A nanobody against a bacterial RNA-binding protein

The target is a bacterial RNA-binding protein, or possibly one domain of it: MAQTEHNDVILESTITCPHCGHQQLERMPVNACVHFYDCVGCGQMLRPRPGDCCVFCSYGSVKCPSCQ

The starting nanobody, numbered sequentially along its chain, is: EVQLVESGGGLVQPGGSLRLSCAASGRTSSIYRMGWFRQAPGQEREFVALIKWSGGSTDYSDSAKGRFTISRDNAKNTVYLQMNSLKPEDTGVYFCAARLKEIRYLFYWGQGTQVTVSS

Folding the sequences together gives this model.
Amino acid sequence: MAQTEHNDVILESTITCPHCGHQQLERMPVNACVHFYDCVGCGQMLRPRPGDCCVFCSYGSVKCPSCQ
Amino acid sequence: EVQLVESGGGLVQPGGSLRLSCAASGRTSSIYRMGWFRQAPGQEREFVALIKWSGGSTDYSDSAKGRFTISRDNAKNTVYLQMNSLKPEDTGVYFCAARLKEIRYLFYWGQGTQVTVSS
């Protein structure tokens, strides 16, 4: 029963790097939790903050699809 | 696409050493980062070590620090993991991972190589 979830799920999220401030629009994967992300601006590897399930939940403008 | 082929796994006694290799083929010009994860039976895949292709900066898990060394040979599109002072808890399937420049949140995976540390 998910007929409205696809229409209501936002797949684009802007990650803001906590190290350099670079903002990067990403199209999030639908069925995967992302635990490692490489910043486009500074190249540092980002990991979720404690308690967050993925990097999009920690640093993104929109949470990953499974947390929406 | 990129293909990853691991080698160097095997059976070793505690305190021993192994050197893993992973050769990349396909879209190798797009490689941004490579490294190693491992998975013991009944466990989730866990991070071991990663190396950035340009500049060579490294990241290690707490369990790997001081015992494992990741290195790369850009010309051969190959990443290595030197594992020293091996313990039974290091037993598992070691997977090569690659990140391409175009997608900063995905890893491509190899098929894995078995490492068994047992008396």

All structures and binding effects described here are computed rather than measured.

The first candidate combines Arg33→Lys, Lys52→Gln and Phe107→Val, which probably impairs binding severely relative to the starting nanobody, the initial baseline. No reliable complex emerges. In the baseline, Arg33 forms a salt bridge with target Asp38 and lies against Met45, Lys52 grazes target Gly43, and Phe107 rests on target Phe36. The loss cannot be assigned to any one mutation.

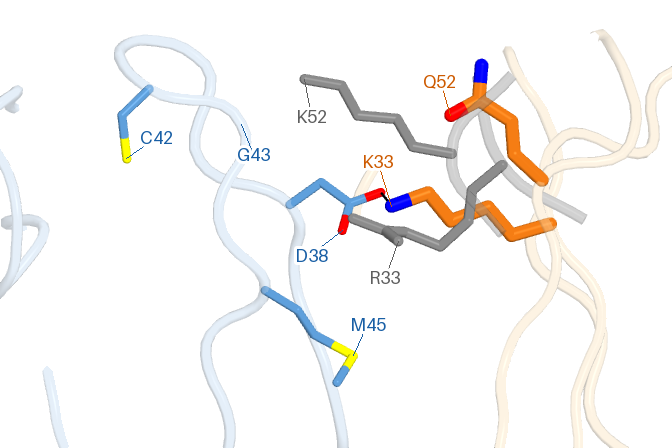
Arg33→Lys and Lys52→Gln near target Asp38, Gly43 and Met45, with old side chains in gray, new ones in orange and target residues in blue. Each close-up shows one of several predicted models, with close polar atoms joined by dashes; a bond that most other predictions lack is treated as absent in the text.

According to the prediction, Arg104→Gly makes the binder worse at holding the target. This CDR3 arginine lies against target Tyr37, Asp38 and Val40 and hydrogen-bonds to the backbone of Asp38 and Cys39. Glycine offers no side chain for packing, which may explain why its placement is uncertain here.

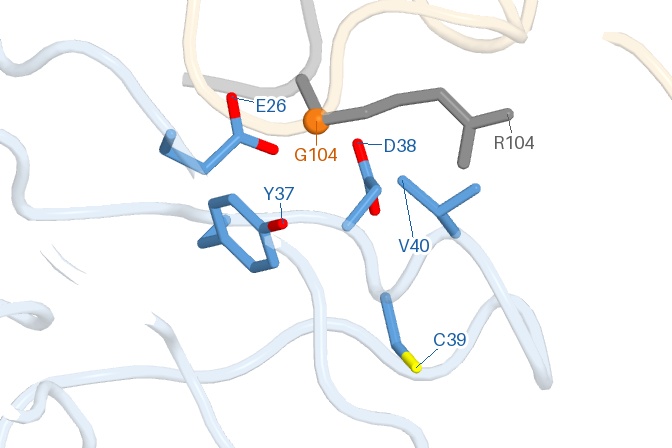
Arg104→Gly beside target Tyr37, Asp38, Cys39 and Val40.

The binder is next altered by Tyr32→His, Asp59→Met and Arg104→Gln, and its predicted grip loosens. The mutations disturb the contacts of Tyr32 with target Asp38, of Asp59 with target Met45, and of Arg104 with the target's Tyr37 to Val40 stretch. Their separate effects are unresolved, and the baseline stands.

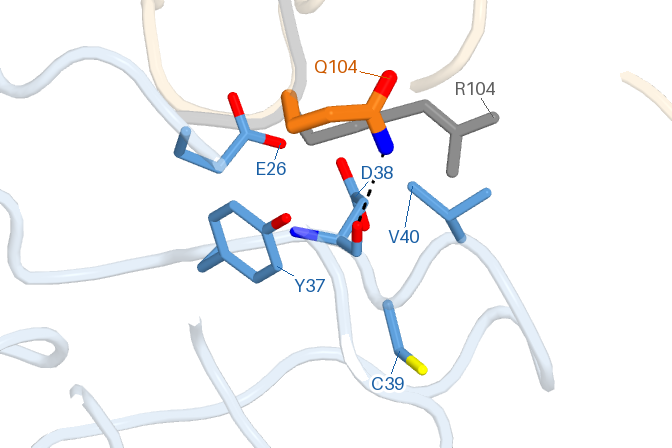
Arg104→Gln beside target Tyr37, Asp38, Cys39 and Val40.

Together, Tyr32→Arg, Lys52→Gln and Arg99→Lys are predicted to be affinity-neutral. Arg32 lies against target Asp38 as tyrosine did, while Gln52 makes no lasting contact. In CDR3, Lys99 preserves both the salt bridge to target Asp38 and the hydrogen bond to the backbone of target Phe36, suggesting that either cation can serve. Binder Arg104 gains a salt bridge to target Glu26 but loses its bond to Cys39. The mutations are not retained.

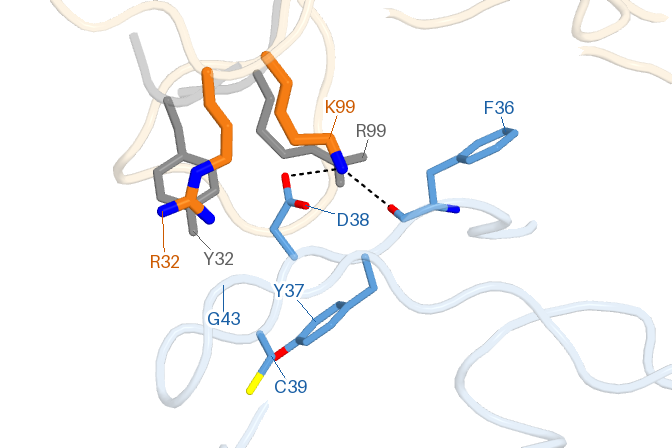
Arg99→Lys and Tyr32→Arg near target Phe36, Tyr37 and Asp38.

Against the target, the Arg99→Trp candidate performs far worse than the baseline in the prediction, and finds no well-defined position. A bulky, neutral indole cannot replace arginine's salt bridge to target Asp38, which is a plausible cause.

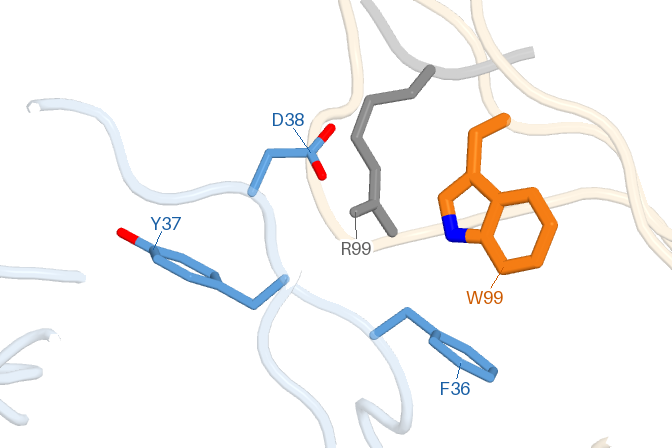
Arg99→Trp beside target Phe36, Tyr37 and Asp38.

For Phe107→Asn, the likely result is better binding. Phenylalanine in this CDR3 position only packs against target Phe36. Asparagine keeps that contact, reaches target Val34 and hydrogen-bonds to the backbone of His35 and Phe36. An amide suits exposed main chain, and these bonds presumably outweigh the backbone hydrogen bonds lost at binder Arg99 and Arg104. This candidate becomes the baseline.

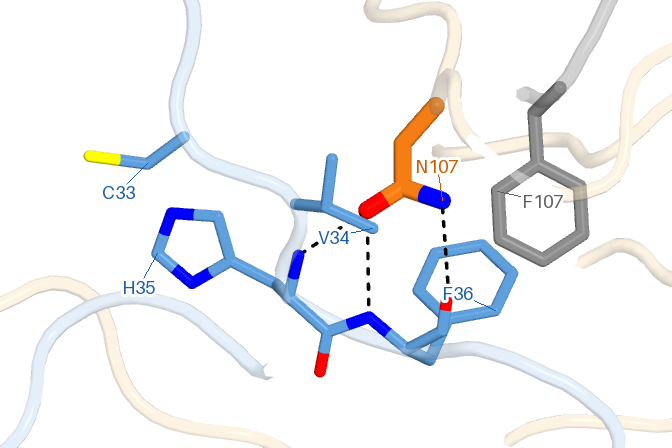
Phe107→Asn beside target Val34, His35 and Phe36.

On the new baseline, Arg104→Gly probably impairs binding greatly. The arginine now forms a salt bridge with target Glu26 and packs against Tyr37 and Val40. Glycine's backbone hydrogen-bonds to target Glu26 and to the backbone of Asp38, but in this setting that appears to be poor compensation.

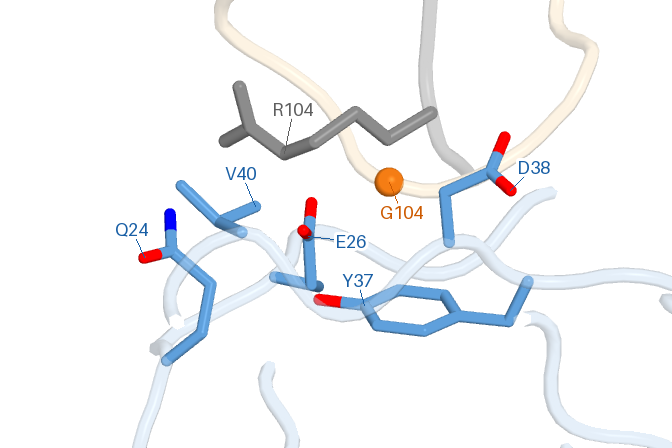
Arg104→Gly among target Glu26, Tyr37, Asp38 and Val40.

The prediction has Leu50→Phe, Arg104→Leu and Leu106→Gly making the binder much worse at holding the target, with no credible arrangement of the pair. The mutations enlarge a CDR2 side chain resting on target Phe36 and Met45, remove the charge paired with target Glu26, and delete a side chain touching target Pro29. Any of these could contribute.

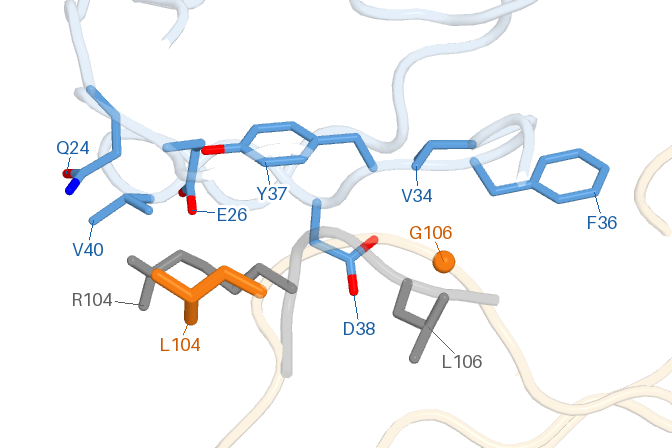
Arg104→Leu and Leu106→Gly near target Glu26, Val34, Tyr37 and Val40.

When Asp59→Tyr alone alters the binder, its modelled grip loosens sharply. Aspartate in this CDR2 position lies against target Met45, while the tyrosine candidate cannot be placed with confidence. An aromatic ring is ordinarily a good neighbor for methionine, so the contacts do not explain the result.

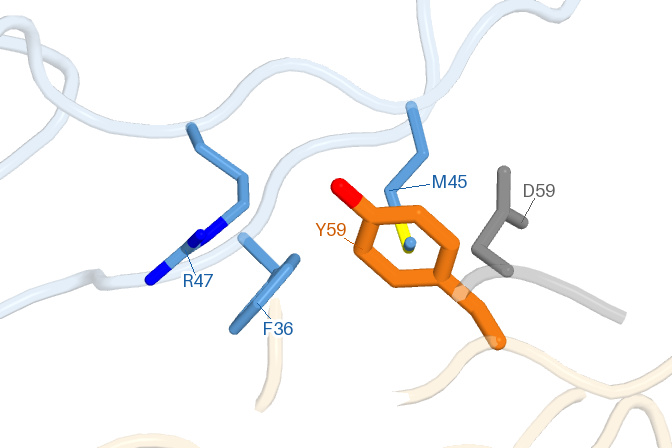
Asp59→Tyr beside target Phe36, Met45 and Arg47.

The combination of Tyr32→Leu, Asp59→Tyr and Arg104→Gly is predicted to be affinity-enhancing. The nanobody shifts on the target, and Leu32 in CDR1 gives up tyrosine's contact with target Asp38. Tyr59 packs against target Phe36 and Met45 and hydrogen-bonds to Arg47, using both its nonpolar and its polar character. Gly104 trades the salt bridge for backbone hydrogen bonds to target Glu26 and Asp38. Binder Glu102 and Tyr105 gain hydrogen bonds to target Gln24 and Arg27, respectively.

Tyr59 and Gly104 each fare badly alone on the same baseline, so the gain seems to belong to the combination and its altered fit. The share due to Leu32 is unknown. All three are carried into the new baseline.

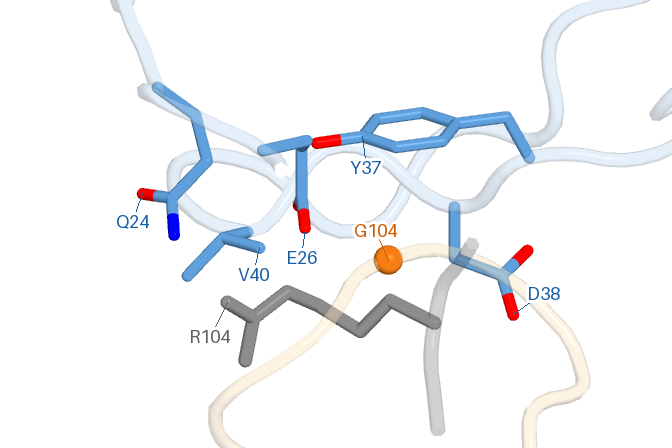
Arg104→Gly with target Gln24, Glu26, Tyr37, Asp38 and Val40.

The Glu102→Leu candidate is computed to perform far below this baseline, without a dependable binding geometry. Glu102 hydrogen-bonds to target Gln24 through its backbone, which leucine also possesses, so that contact does not account for the loss. The side chain may instead influence the shape of CDR3.

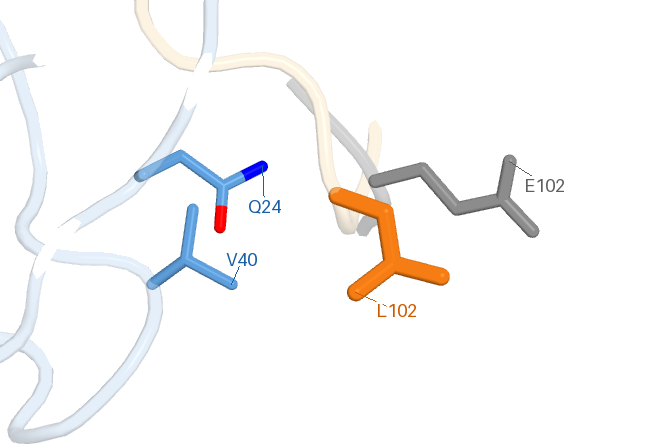
Glu102→Leu laid onto the earlier design's pose, near target Gln24 and Val40.

In short, Arg99→Leu likely means much worse binding. Leucine still touches target Asp38 but forms no salt bridge, and binder Glu102 loses its bond to target Gln24. Alongside the lysine and tryptophan results, this suggests that position 99 needs positive charge and that packing alone is insufficient.

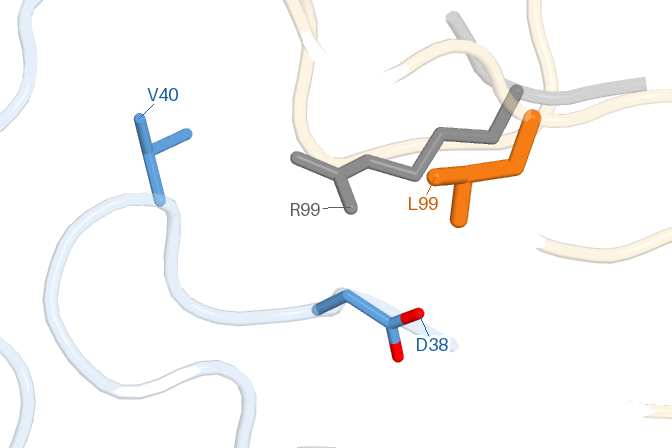
Arg99→Leu beside target Asp38 and Val40.

Introducing Leu50→Asp, Tyr59→Ile and Glu102→His probably weakens binding greatly, and leaves the complex ill-defined. Aspartate puts a charge where leucine meets target Phe36, and isoleucine lacks a hydroxyl to bond with target Arg47. Both are plausible costs, but neither can be separated from the change at binder position 102.

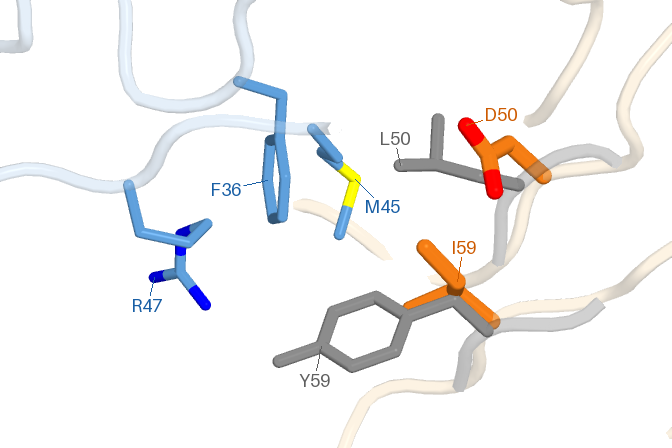
Tyr59→Ile and Leu50→Asp laid onto the earlier design's pose, near target Phe36, Met45 and Arg47.

By prediction, Tyr59→Asp, Glu102→Ser and Gly104→Asn leave the binder far less able to hold the target. The ring covering target Phe36 and Met45 is removed, and both CDR3 residues whose backbones bond to target Gln24, Glu26 and Asp38 are replaced. The new contacts are too uncertain to interpret.

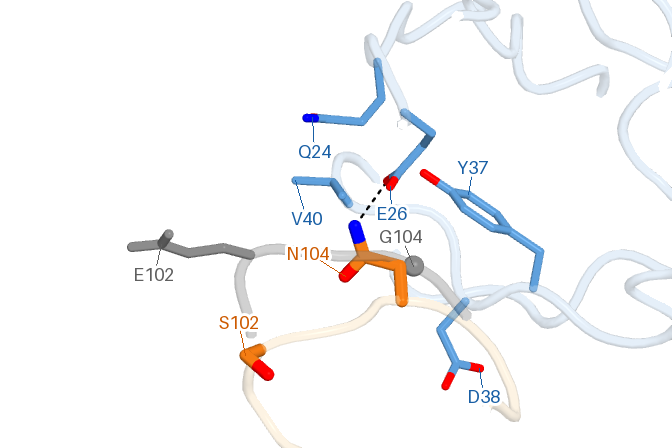
Gly104→Asn and Glu102→Ser near target Gln24, Glu26 and Asp38.

With Arg33→Asp, Gly104→Asp and Tyr105→Phe, the binder's expected grip is greatly loosened, and no convincing complex forms. Asp33 replaces a salt-bridge partner of target Asp38 with a like charge, and Asp104 adds another near target Glu26 and Asp38, so repulsion is a reasonable inference. Phe105 also lacks the hydroxyl suited to bonding with target Arg27's backbone.

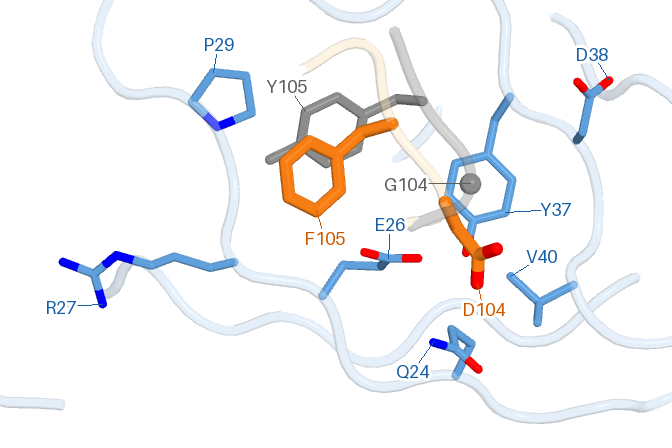
Tyr105→Phe and Gly104→Asp laid onto the earlier design's pose, near target Glu26, Arg27, Tyr37 and Asp38.

The set Tyr59→Asp, Lys101→Ser and Gly104→Asn is computed to be strongly affinity-reducing. Asp59 keeps only the contact with target Met45, and Ser101 loses lysine's marginal touch on target Val40. Asn104 hydrogen-bonds to target Glu26, Tyr37 and the backbone of Asp38, but the nanobody moves, and its bonds to target Gln24 and Arg27 disappear. New local bonds apparently do not offset the losses elsewhere.

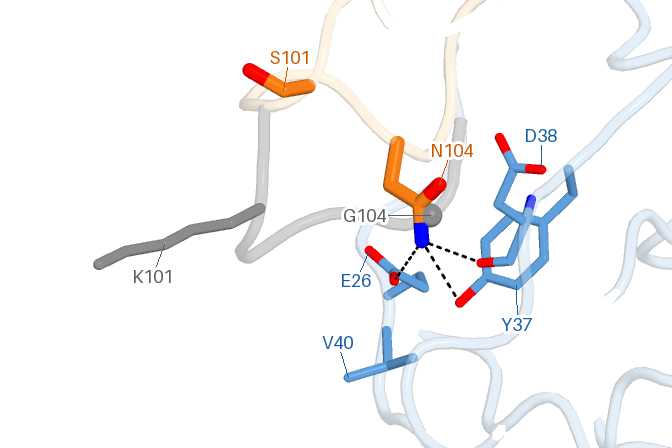
Gly104→Asn and Lys101→Ser near target Glu26, Tyr37, Asp38 and Val40.

A candidate bearing Tyr59→Leu, Ile103→Leu and Tyr105→Trp falls far short of the baseline in the prediction, with no settled position on the target. Ile103 only brushes target Glu26 and Val40, whereas Tyr105 sits among target Pro29, Val34, Tyr37 and Phe56. Tryptophan may crowd that site, though losing the ring and hydroxyl of binder Tyr59 could matter as much.

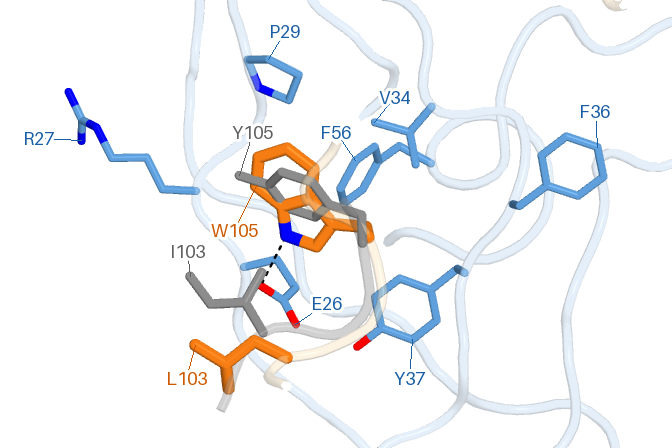
Tyr105→Trp and Ile103→Leu near target Pro29, Val34, Tyr37 and Phe56.

For Tyr105→Phe alone, the likely result is little or no change in binding. The hydrogen bond to target Arg27 disappears, but the ring keeps its packing against Pro29, Val34, Tyr37 and Phe56 and also touches Glu26. The hydroxyl thus seems dispensable, which points to one or both aspartates in the earlier Phe105 candidate's decline. The baseline keeps tyrosine.

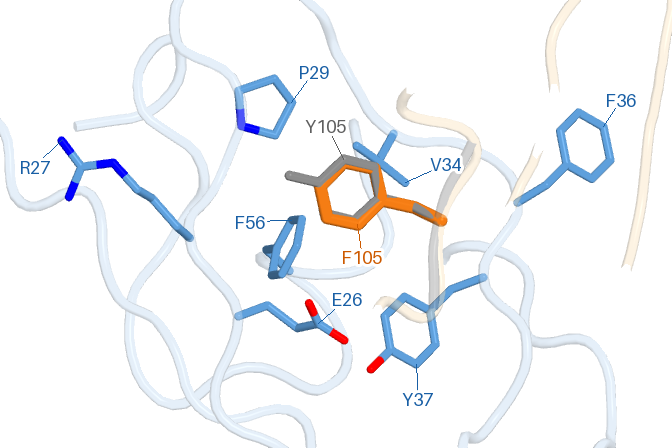
Tyr105→Phe among target Arg27, Pro29, Val34, Tyr37 and Phe56.

Combining Leu50→Phe, Arg99→Ser and Glu102→Asp probably impairs binding severely, and yields no trustworthy structure. Serine cannot form the salt bridge to target Asp38, consistent with the other neutral replacements at position 99. The larger ring beside target Phe36 and the shorter acid near target Gln24 cannot be judged separately.

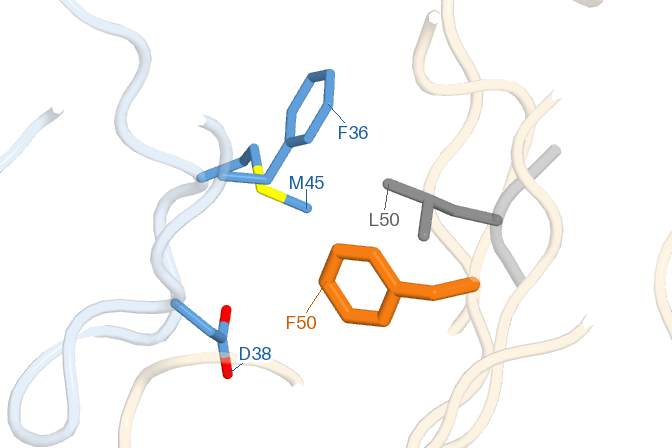
Leu50→Phe near target Phe36, Asp38 and Met45.

The best design overall carries Tyr32→Leu, Asp59→Tyr, Arg104→Gly and Phe107→Asn. It is predicted to bind far better than the starting nanobody, with moderate confidence in the modelled interface.

Its sequence is: EVQLVESGGGLVQPGGSLRLSCAASGRTSSILRMGWFRQAPGQEREFVALIKWSGGSTYYSDSAKGRFTISRDNAKNTVYLQMNSLKPEDTGVYFCAARLKEIGYLNYWGQGTQVTVSS

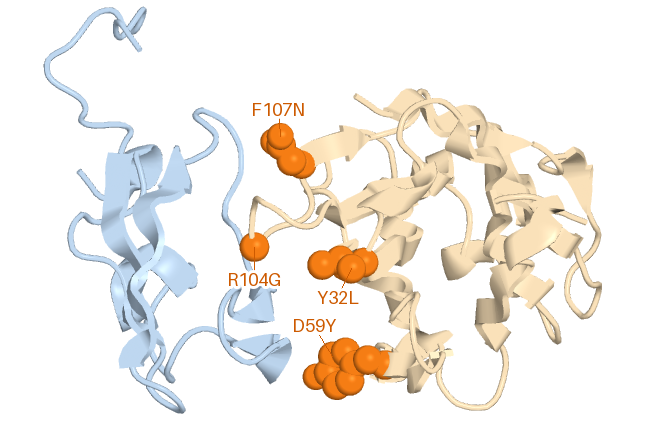
The whole final complex, with the target in pale blue, the binder in pale orange and side chains that differ from the start as orange spheres.

The predictions favor a binder that meets target Asp38 with positive charge. Position 99 gives the clearest evidence: arginine serves, lysine appears tolerated, and neutral replacements fare badly. Binder Arg33 supplies a second salt bridge, and acids there or at position 104 seem best avoided.

They also favor nonpolar cover for target Phe36, supplied by binder Phe47, Leu50 and Tyr59, the last of which also reaches target Met45 and Arg47. Binder position 105 appears to suit tyrosine or phenylalanine, packed among target Pro29, Val34, Tyr37 and Phe56. Asparagine is preferred to phenylalanine at binder position 107, although its contacts are not among those defining the final interface.

Finally, the predictions favor keeping binder Glu102 and Gly104, whose backbones bond to target Gln24, Glu26 and Asp38. Gly104 and Tyr59 are favored only as a set with Leu32, so neither should be transferred alone on the strength of its contacts.